# Tuning a nanobody against a Barstar family protein

The starting design is a nanobody (VHH) that sits against a mostly helical face of its target, a Barstar family protein from Gammaproteobacteria.

Target sequence: MDDPQQTWDDYYSRIKTRKVDEATMLWENMLKAGVSSETVFAMDFTHFCDLPEKLKELGKQLSENYELEFSHVDDKGYQFLSGTTRPYGNELSQVDFIGWVEFMCDVAQSYSCVFSSFTIESPELGLIWSNKDVESEKG

Starting nanobody: EVQLVESGGGLVQPGGSLRLSCAASGGTLSSSPVGWFRQAPGKEREFVAAILSVFGLTAYADSVKGRFTISADNSKNTAYLQMNSLKPEDTAVYYCAKFSVSSSYDWGQGTLVTVSS

Co-folded model of the target and the binder:
């Protein structure tokens, strides 16, 4: 939006900024909880779209790397796509995690879909963090 | 700020192939998503492909799936777009961009691909 050359829609730009801020806050909480460079994480995520055919196309793209599930289409025409890295895990830096969130946002936008939520888990520590825990809201 | 330089464009006949390169300096690409976009005359810029190499993730627009392959060589800090089975509708200026978003995209100058007999 703020780039004068070529800009994404204001709506998607605000979503992406919020998701990156949430990921940054989660990483700070994860560090306080004792994660390290050797900690292995699993990640889960959800996209949605009010154009189920577009969500199906996004799903075909993501199915090469993730196990996916689709919700039913709701009575307003929305559908959700959930994915997971499980049973596999990754060691991550903060830069890796932020890059992943950025990728998911921009790829979703290319299909007119929205990257909605994400969860990162350390099975070793028995802890789970979700962007929903740090969403911008009164609190 | 990362600087991105595209190269590899040119004139090619339908059915031909080209490989585009996106060389980065001033930062690393391995943990950052890199995308290719294109803009044909009189049209809006559209997404072509993206890669996030640290996770082995790729994505493609439907119009290029099966014909284009994005890849990265992290030791050379370079992303590539292999374009096969080119069609006249692939004619466009191709741009690479790093998906770093805190304030703005930095787009390269672009490289022209013309598919014409």
């Amino acid at each position: 939006m703020d780039d004068p050359q070529q800009t994404w829609d204001d709506y998607y730009s605000r979503i992406k900024t919020r998701k990156v801020d949430e990921a940054t806050m989660l990483w700070e909480n994860m560090l306080k909880a004792g994660v390290s460079s050797e900690t292995v994480f699993a990640m889960d995520f959800t996209h949605f779209c009010d154009l189920p055919e577009k969500l199906k196309e996004l799903g075909k793209q993501l199915s090469e790397n993730y196990e996916l599930e689709f919700s039913h289409v709701d009575d307003k025409g929305y559908q959700f796509l959930s994915g997971t890295t499980r049973p596999y895990g990754n060691e991550l830096s903060q830069v890796d995690f932020i890059g992943w969130v950025e990728f998911m946002c921009d790829v979703a936008q290319s299909y007119s879909c929205v990257f909605s939520s994400f969860t990162i888990e350390s099975p070793e520590l028995g802890l789970i963090w979700s962007n929903k825990d740090v969403e911008s809201e009164k609190g | 700020e990362v600087q991105l330089v595209e190269s590899g464009g040119g004139l090619v006949q339908p059915g031909g192939s080209l490989r585009l390169s996106c060389a980065a300096s001033g930062g690393t690409l391995s943990s950052s998503p890199v995308g290719w976009f294109r803009q044909a005359p009189g049209k809006e810029r559209e997404f072509v492909a993206a890669i996030l190499s640290v996770f082995g993730l790729t994505a493609y627009a439907d119009s290029v799936k099966g014909r284009f392959t994005i890849s990265a060589d992290n030791s050379k800090n370079t992303a590539y777009l292999q374009m096969n089975s080119l069609k006249p509708e692939d004619t466009a200026v191709y741009y690479c961009a790093k998906f770093s978003v805190s304030s703005s995209y930095d787009w390269g100058q672009g490289t022209l691909v013309t598919v014409s007999s």

Residues are numbered sequentially along each chain, not by an antibody scheme. All structures here are computed rather than measured, so every effect on binding is a prediction.

CDR2 supplies much of the interface: the binder's L52, F55 and L57 cover a largely hydrophobic patch that includes the target's M43, Y66, W100 and F103. In CDR1, S31 and P33 meet the target helix running from V95 to Y111. CDR3 reaches the target's K16 and D106, and the framework adds contacts with its Q61, S110 and Y111. Every change below is made in the binder, starting from the best design so far.

## Variant 1

Do P33→K, L57→T and V101→H together reduce predicted affinity?

Result: Yes, sharply. In the starting design, P33 rests against the target's G99, E102 and F103, L57 against its N65, Y66 and F103, and V101 in CDR3 against its K16. With all three made more polar, the binder cannot be placed reliably. Lost nonpolar contact is a plausible cause, but no single change can be blamed.

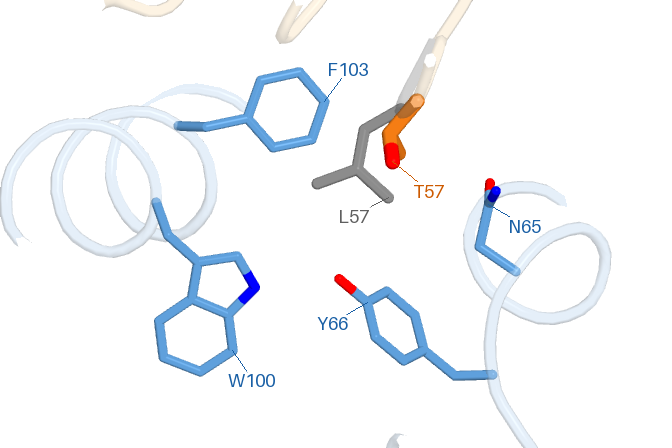
L57→T, laid onto the earlier design's pose near the target's N65, Y66, W100 and F103, with the old side chain gray, the new one orange and target residues blue. Dashes in these pictures mark polar contacts in a single prediction; the text goes by what most predictions agree on, which may be fewer bonds.

## Variant 2

Does L57→H enhance predicted binding?

Result: No, it greatly reduces it. Leucine at this CDR2 position lies against the target's N65 and the aromatic Y66 and F103, whereas histidine leaves the binding mode uncertain. A flat, polar ring probably fits this spot less well than a branched hydrocarbon.

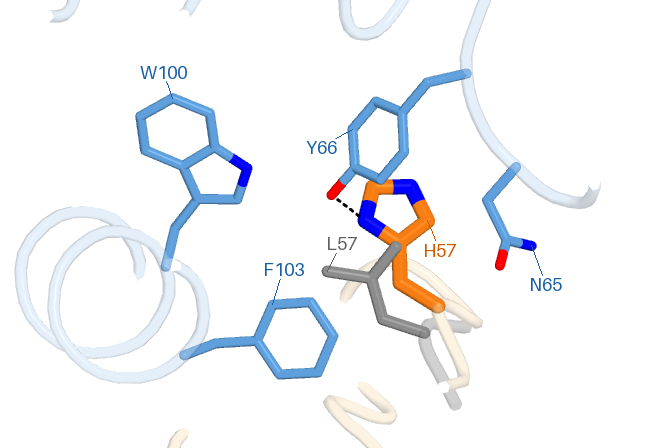
L57→H beside the target's N65, Y66, W100 and F103.

## Variant 3

Should G56→E be avoided?

Result: No, it boosts predicted binding and is carried forward. The CDR2 glycine only grazes the target's N65, while E56 forms a backbone hydrogen bond to it. The gain may come from steadying a flexible loop rather than from the new charge.

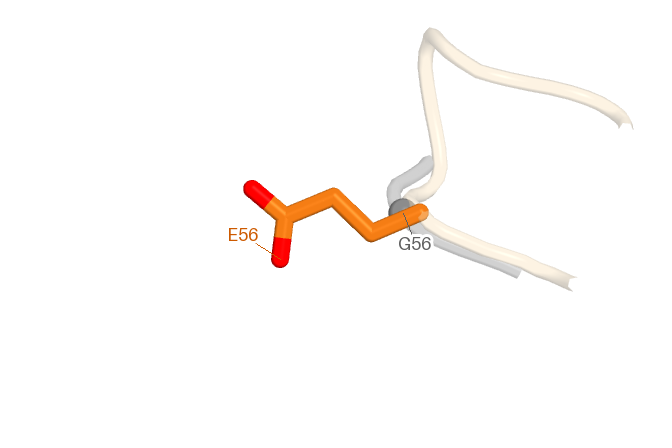
G56→E, with no target residue close enough to be drawn.

## Variant 4

Is S31→Y a downgrade from the best design so far?

Result: Yes, a large predicted downgrade. S31 in CDR1 touches the target's V95 and hydrogen-bonds to its D96. The tyrosine variant has no dependable placement, perhaps because the ring is too bulky and carries its hydroxyl too far out to keep that bond.

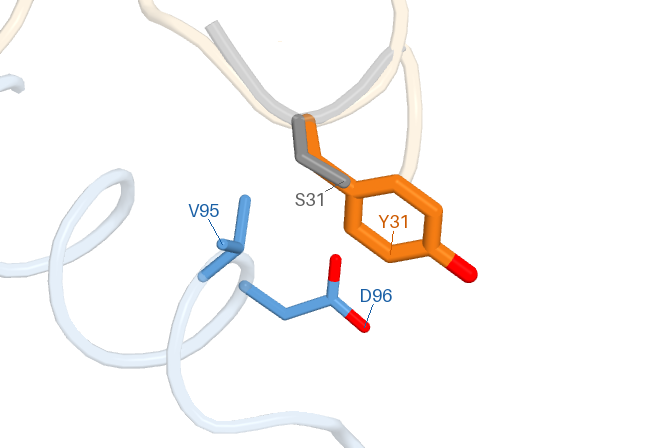
S31→Y, laid onto the earlier design's pose near the target's V95 and D96.

## Variant 5

Do P33→A, L57→E and F99→S reduce predicted affinity?

Result: Yes, greatly. A33 keeps proline's contact with the target's G99 but loses F103. E57 retains leucine's neighbors and adds a hydrogen bond to the target's Y66. In CDR3, F99 had lain against the target's D106 and made a backbone hydrogen bond to its K16; S99 bonds to its E102 instead.

The binder also shifts, so that S31 leaves the target's V95 and Y60 loses its backbone bond to the target's Y111. The new hydrogen bonds, and relief of a like-charge pairing between binder D62 and target E57, apparently cannot repay these combined losses.

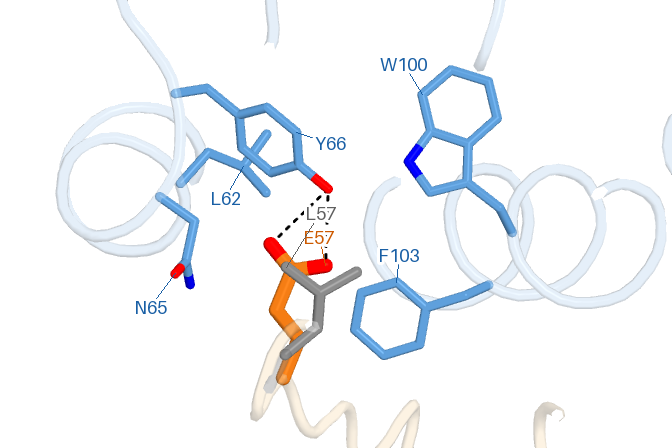
L57→E among the target's L62, N65, Y66, W100 and F103.

## Variant 6

Does P33→T enhance predicted binding?

Result: No, it weakens it substantially. Proline sits against the target's G99 and F103, and with threonine no trustworthy complex emerges. Proline's compact ring may both suit this nonpolar stretch of helix and hold CDR1 in shape.

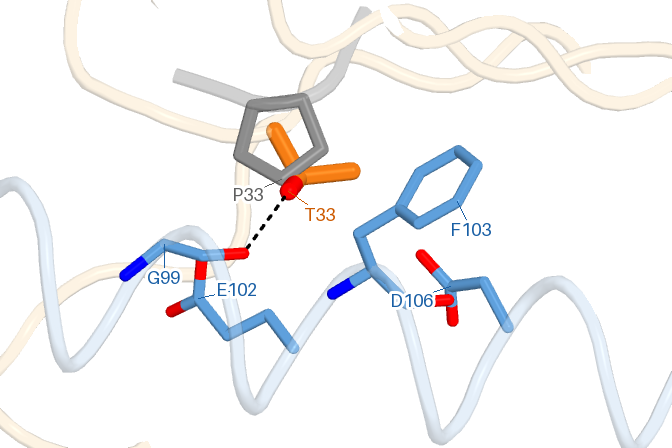
P33→T near the target's G99, E102, F103 and D106.

## Variant 7

Should S31→T be avoided?

Result: Yes, predicted binding drops steeply. Threonine keeps a hydroxyl like the one serine offers the target's D96, yet the binder's position becomes uncertain. Taken with the tyrosine result, this suggests that the site beside the target's V95 has little room even for an extra methyl group.

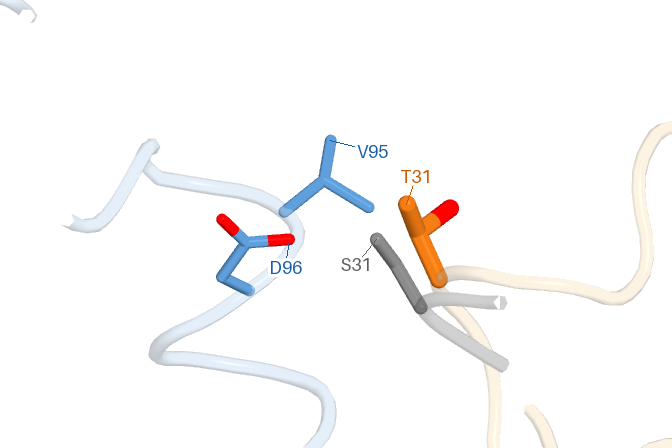
S31→T beside the target's V95 and D96.

## Variant 8

Should P33→N count as a downgrade?

Result: Yes, a major one in the prediction. A polar amide replaces the ring that meets the target's G99 and F103, and the model finds no convincing fit. Like threonine, asparagine lacks proline's rigidity and nonpolar character, and either could matter.

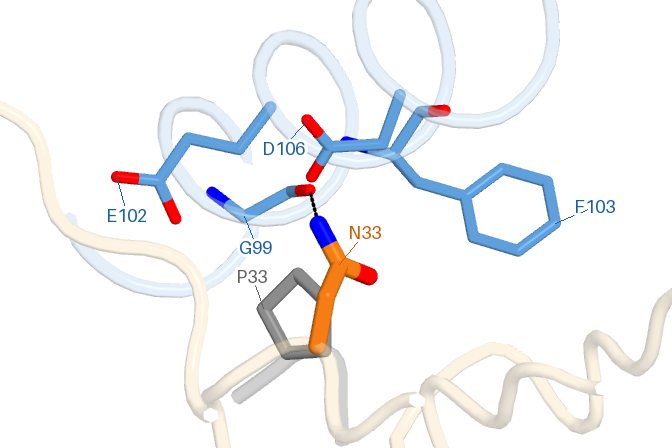
P33→N near the target's G99, E102, F103 and D106.

## Variant 9

Does S100→G reduce predicted affinity?

Result: Yes, though less severely than the earlier setbacks. S100 in CDR3 only brushes the target's K16, E102 and D106. G100 gains a backbone hydrogen bond to that K16, and the binder's Y105 gains a hydrogen bond to the target's D106. These contacts do not explain the decline; a floppier loop is one possibility.

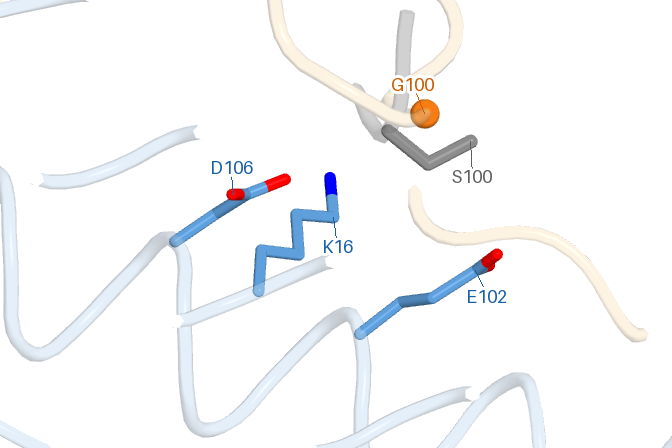
S100→G near the target's K16, E102 and D106.

## Variant 10

Does L57→I enhance predicted binding?

Result: No, it reduces it markedly. Isoleucine matches leucine in size and is similarly hydrophobic, but the fit against the target's N65, Y66 and F103 gives way to an unresolved placement. Shape seems to matter, since isoleucine branches closer to the backbone.

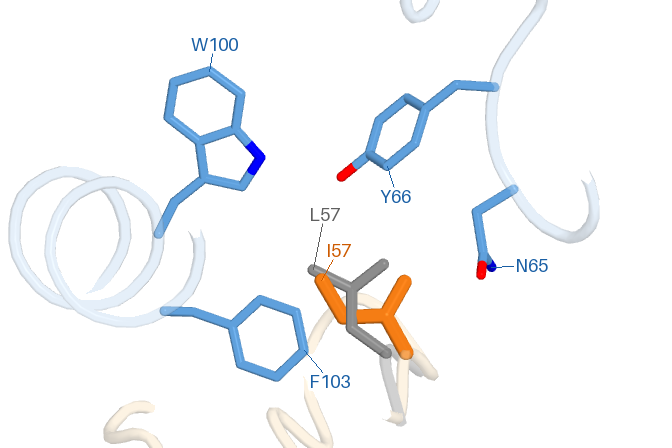
L57→I beside the target's N65, Y66, W100 and F103.

## Variant 11

Should L57→M be avoided?

Result: Yes, predicted binding falls a long way. Methionine is nonpolar but longer and unbranched, and it too yields no reliable complex. The site by the target's Y66 and F103 appears to favor leucine's particular outline.

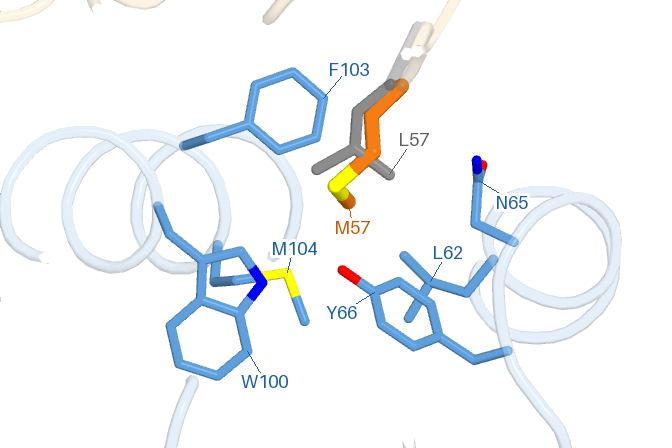
L57→M among the target's L62, N65, Y66, W100, F103 and M104.

## Variant 12

Is the combination of A59→M, F99→Y and S100→F a downgrade?

Result: No, it is a large predicted upgrade, and all three changes are kept. In CDR2, M59 holds alanine's contacts with the target's Q61 and V107 and extends to its Y111. Y99 gives up the backbone bond to the target's K16, but lies along its F103, D106 and V107 and hydrogen-bonds to its S110. F100 rests against the target's D106 and Q109, where serine had only glancing contacts.

Elsewhere, binder F47 leaves the target's S110, L52 leaves its W100, and Y60 loses a backbone bond to its Q61. Broader coverage of the helix probably outweighs these losses, although the credit cannot be divided among the three changes.

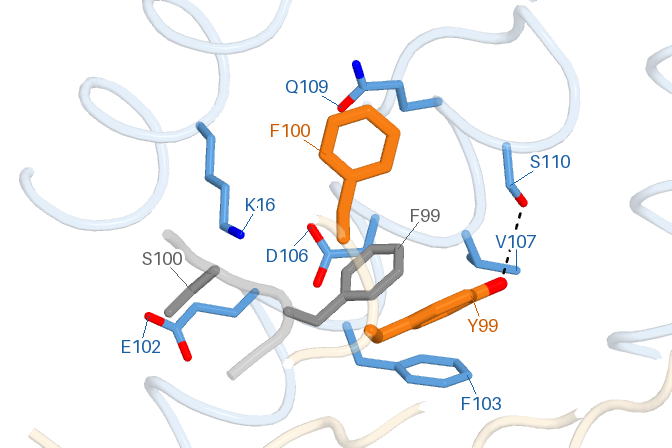
F99→Y and S100→F with the target's K16, E102, F103, D106, V107, Q109 and S110.

## Variant 13

Do L57→F, Y99→H and S103→R reduce predicted affinity?

Result: Yes, heavily. They disturb L57's fit against the target's N65, Y66 and F103, Y99's helix contacts and bond to its S110, and a hydrogen bond from the binder's S103 in CDR3 to the target's D9. The resulting placement is unreliable. Given the earlier variants, losing leucine might suffice, but its effect is not isolated here.

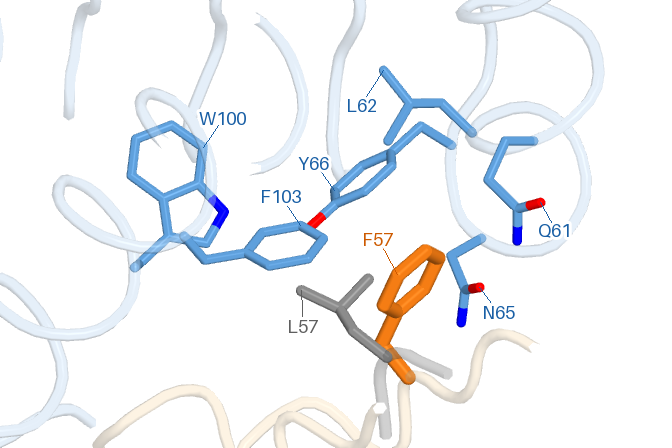
L57→F among the target's Q61, L62, N65, Y66, W100 and F103.

## Variant 14

Does L52→E enhance predicted binding?

Result: No, it lowers it considerably. L52 in CDR2 leans on the target's F103, and glutamate leaves the complex poorly defined. Pressing a charge against that aromatic ring likely costs hydration while sacrificing hydrophobic contact.

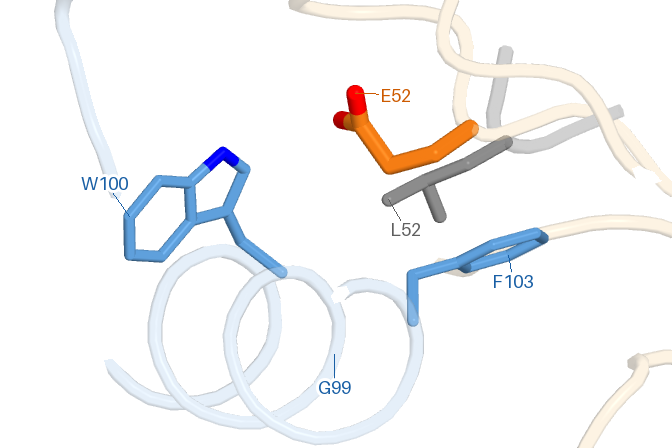
L52→E near the target's G99, W100 and F103.

## Variant 15

Should the combination of S31→Y, P33→H and S103→K be avoided?

Result: Yes, predicted binding drops sharply. The changes remove the serine hydroxyls at 31 and 103, which bond to the target's D96 and D9 respectively, and the proline against its E102 and F103. No credible arrangement remains. S31→Y is already damaging alone, so this says little about the other two changes.

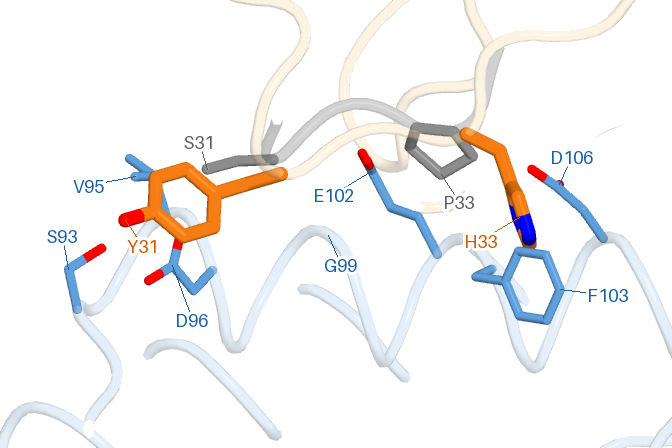
S31→Y and P33→H, laid onto the earlier design's pose near the target's S93, V95, D96, G99, E102, F103 and D106.

## What this target wants from a binder

The best design overall is variant 12, carrying G56→E, A59→M, F99→Y and S100→F. It is predicted to bind far better than the start, with moderate confidence in the modeled interface.

Final nanobody: EVQLVESGGGLVQPGGSLRLSCAASGGTLSSSPVGWFRQAPGKEREFVAAILSVFELTMYADSVKGRFTISADNSKNTAYLQMNSLKPEDTAVYYCAKYFVSSSYDWGQGTLVTVSS

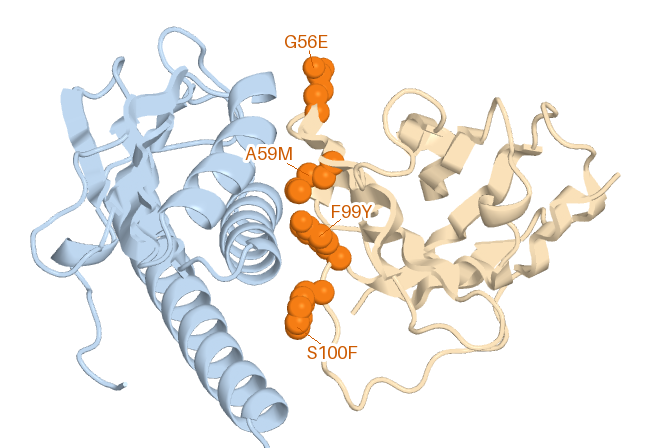
The final complex, with the target pale blue, the binder pale orange and side chains that differ from the start as orange spheres.

The predictions favor a close nonpolar fit around the target's F103, supplied by proline at binder position 33 and leucines at 52 and 57. Beside the target's D96, they favor a small hydrogen-bonding serine at 31. The binder's V54 and F55 also cover that area, and its S103 bonds to the target's D9, but none of these three is tested alone.

Glutamate is preferred to glycine at binder position 56, with a backbone bond to the target's N65. There appears to be room for bulk along the target's D106 to Y111, where the binder's M59, Y99 and F100 are favored as a set.

The predictions argue against a negative charge at binder position 52, glycine at 100, polar replacements for P33, and even conservative swaps at 31 or 57. Extra hydrogen bonds alone do not guarantee better predicted binding.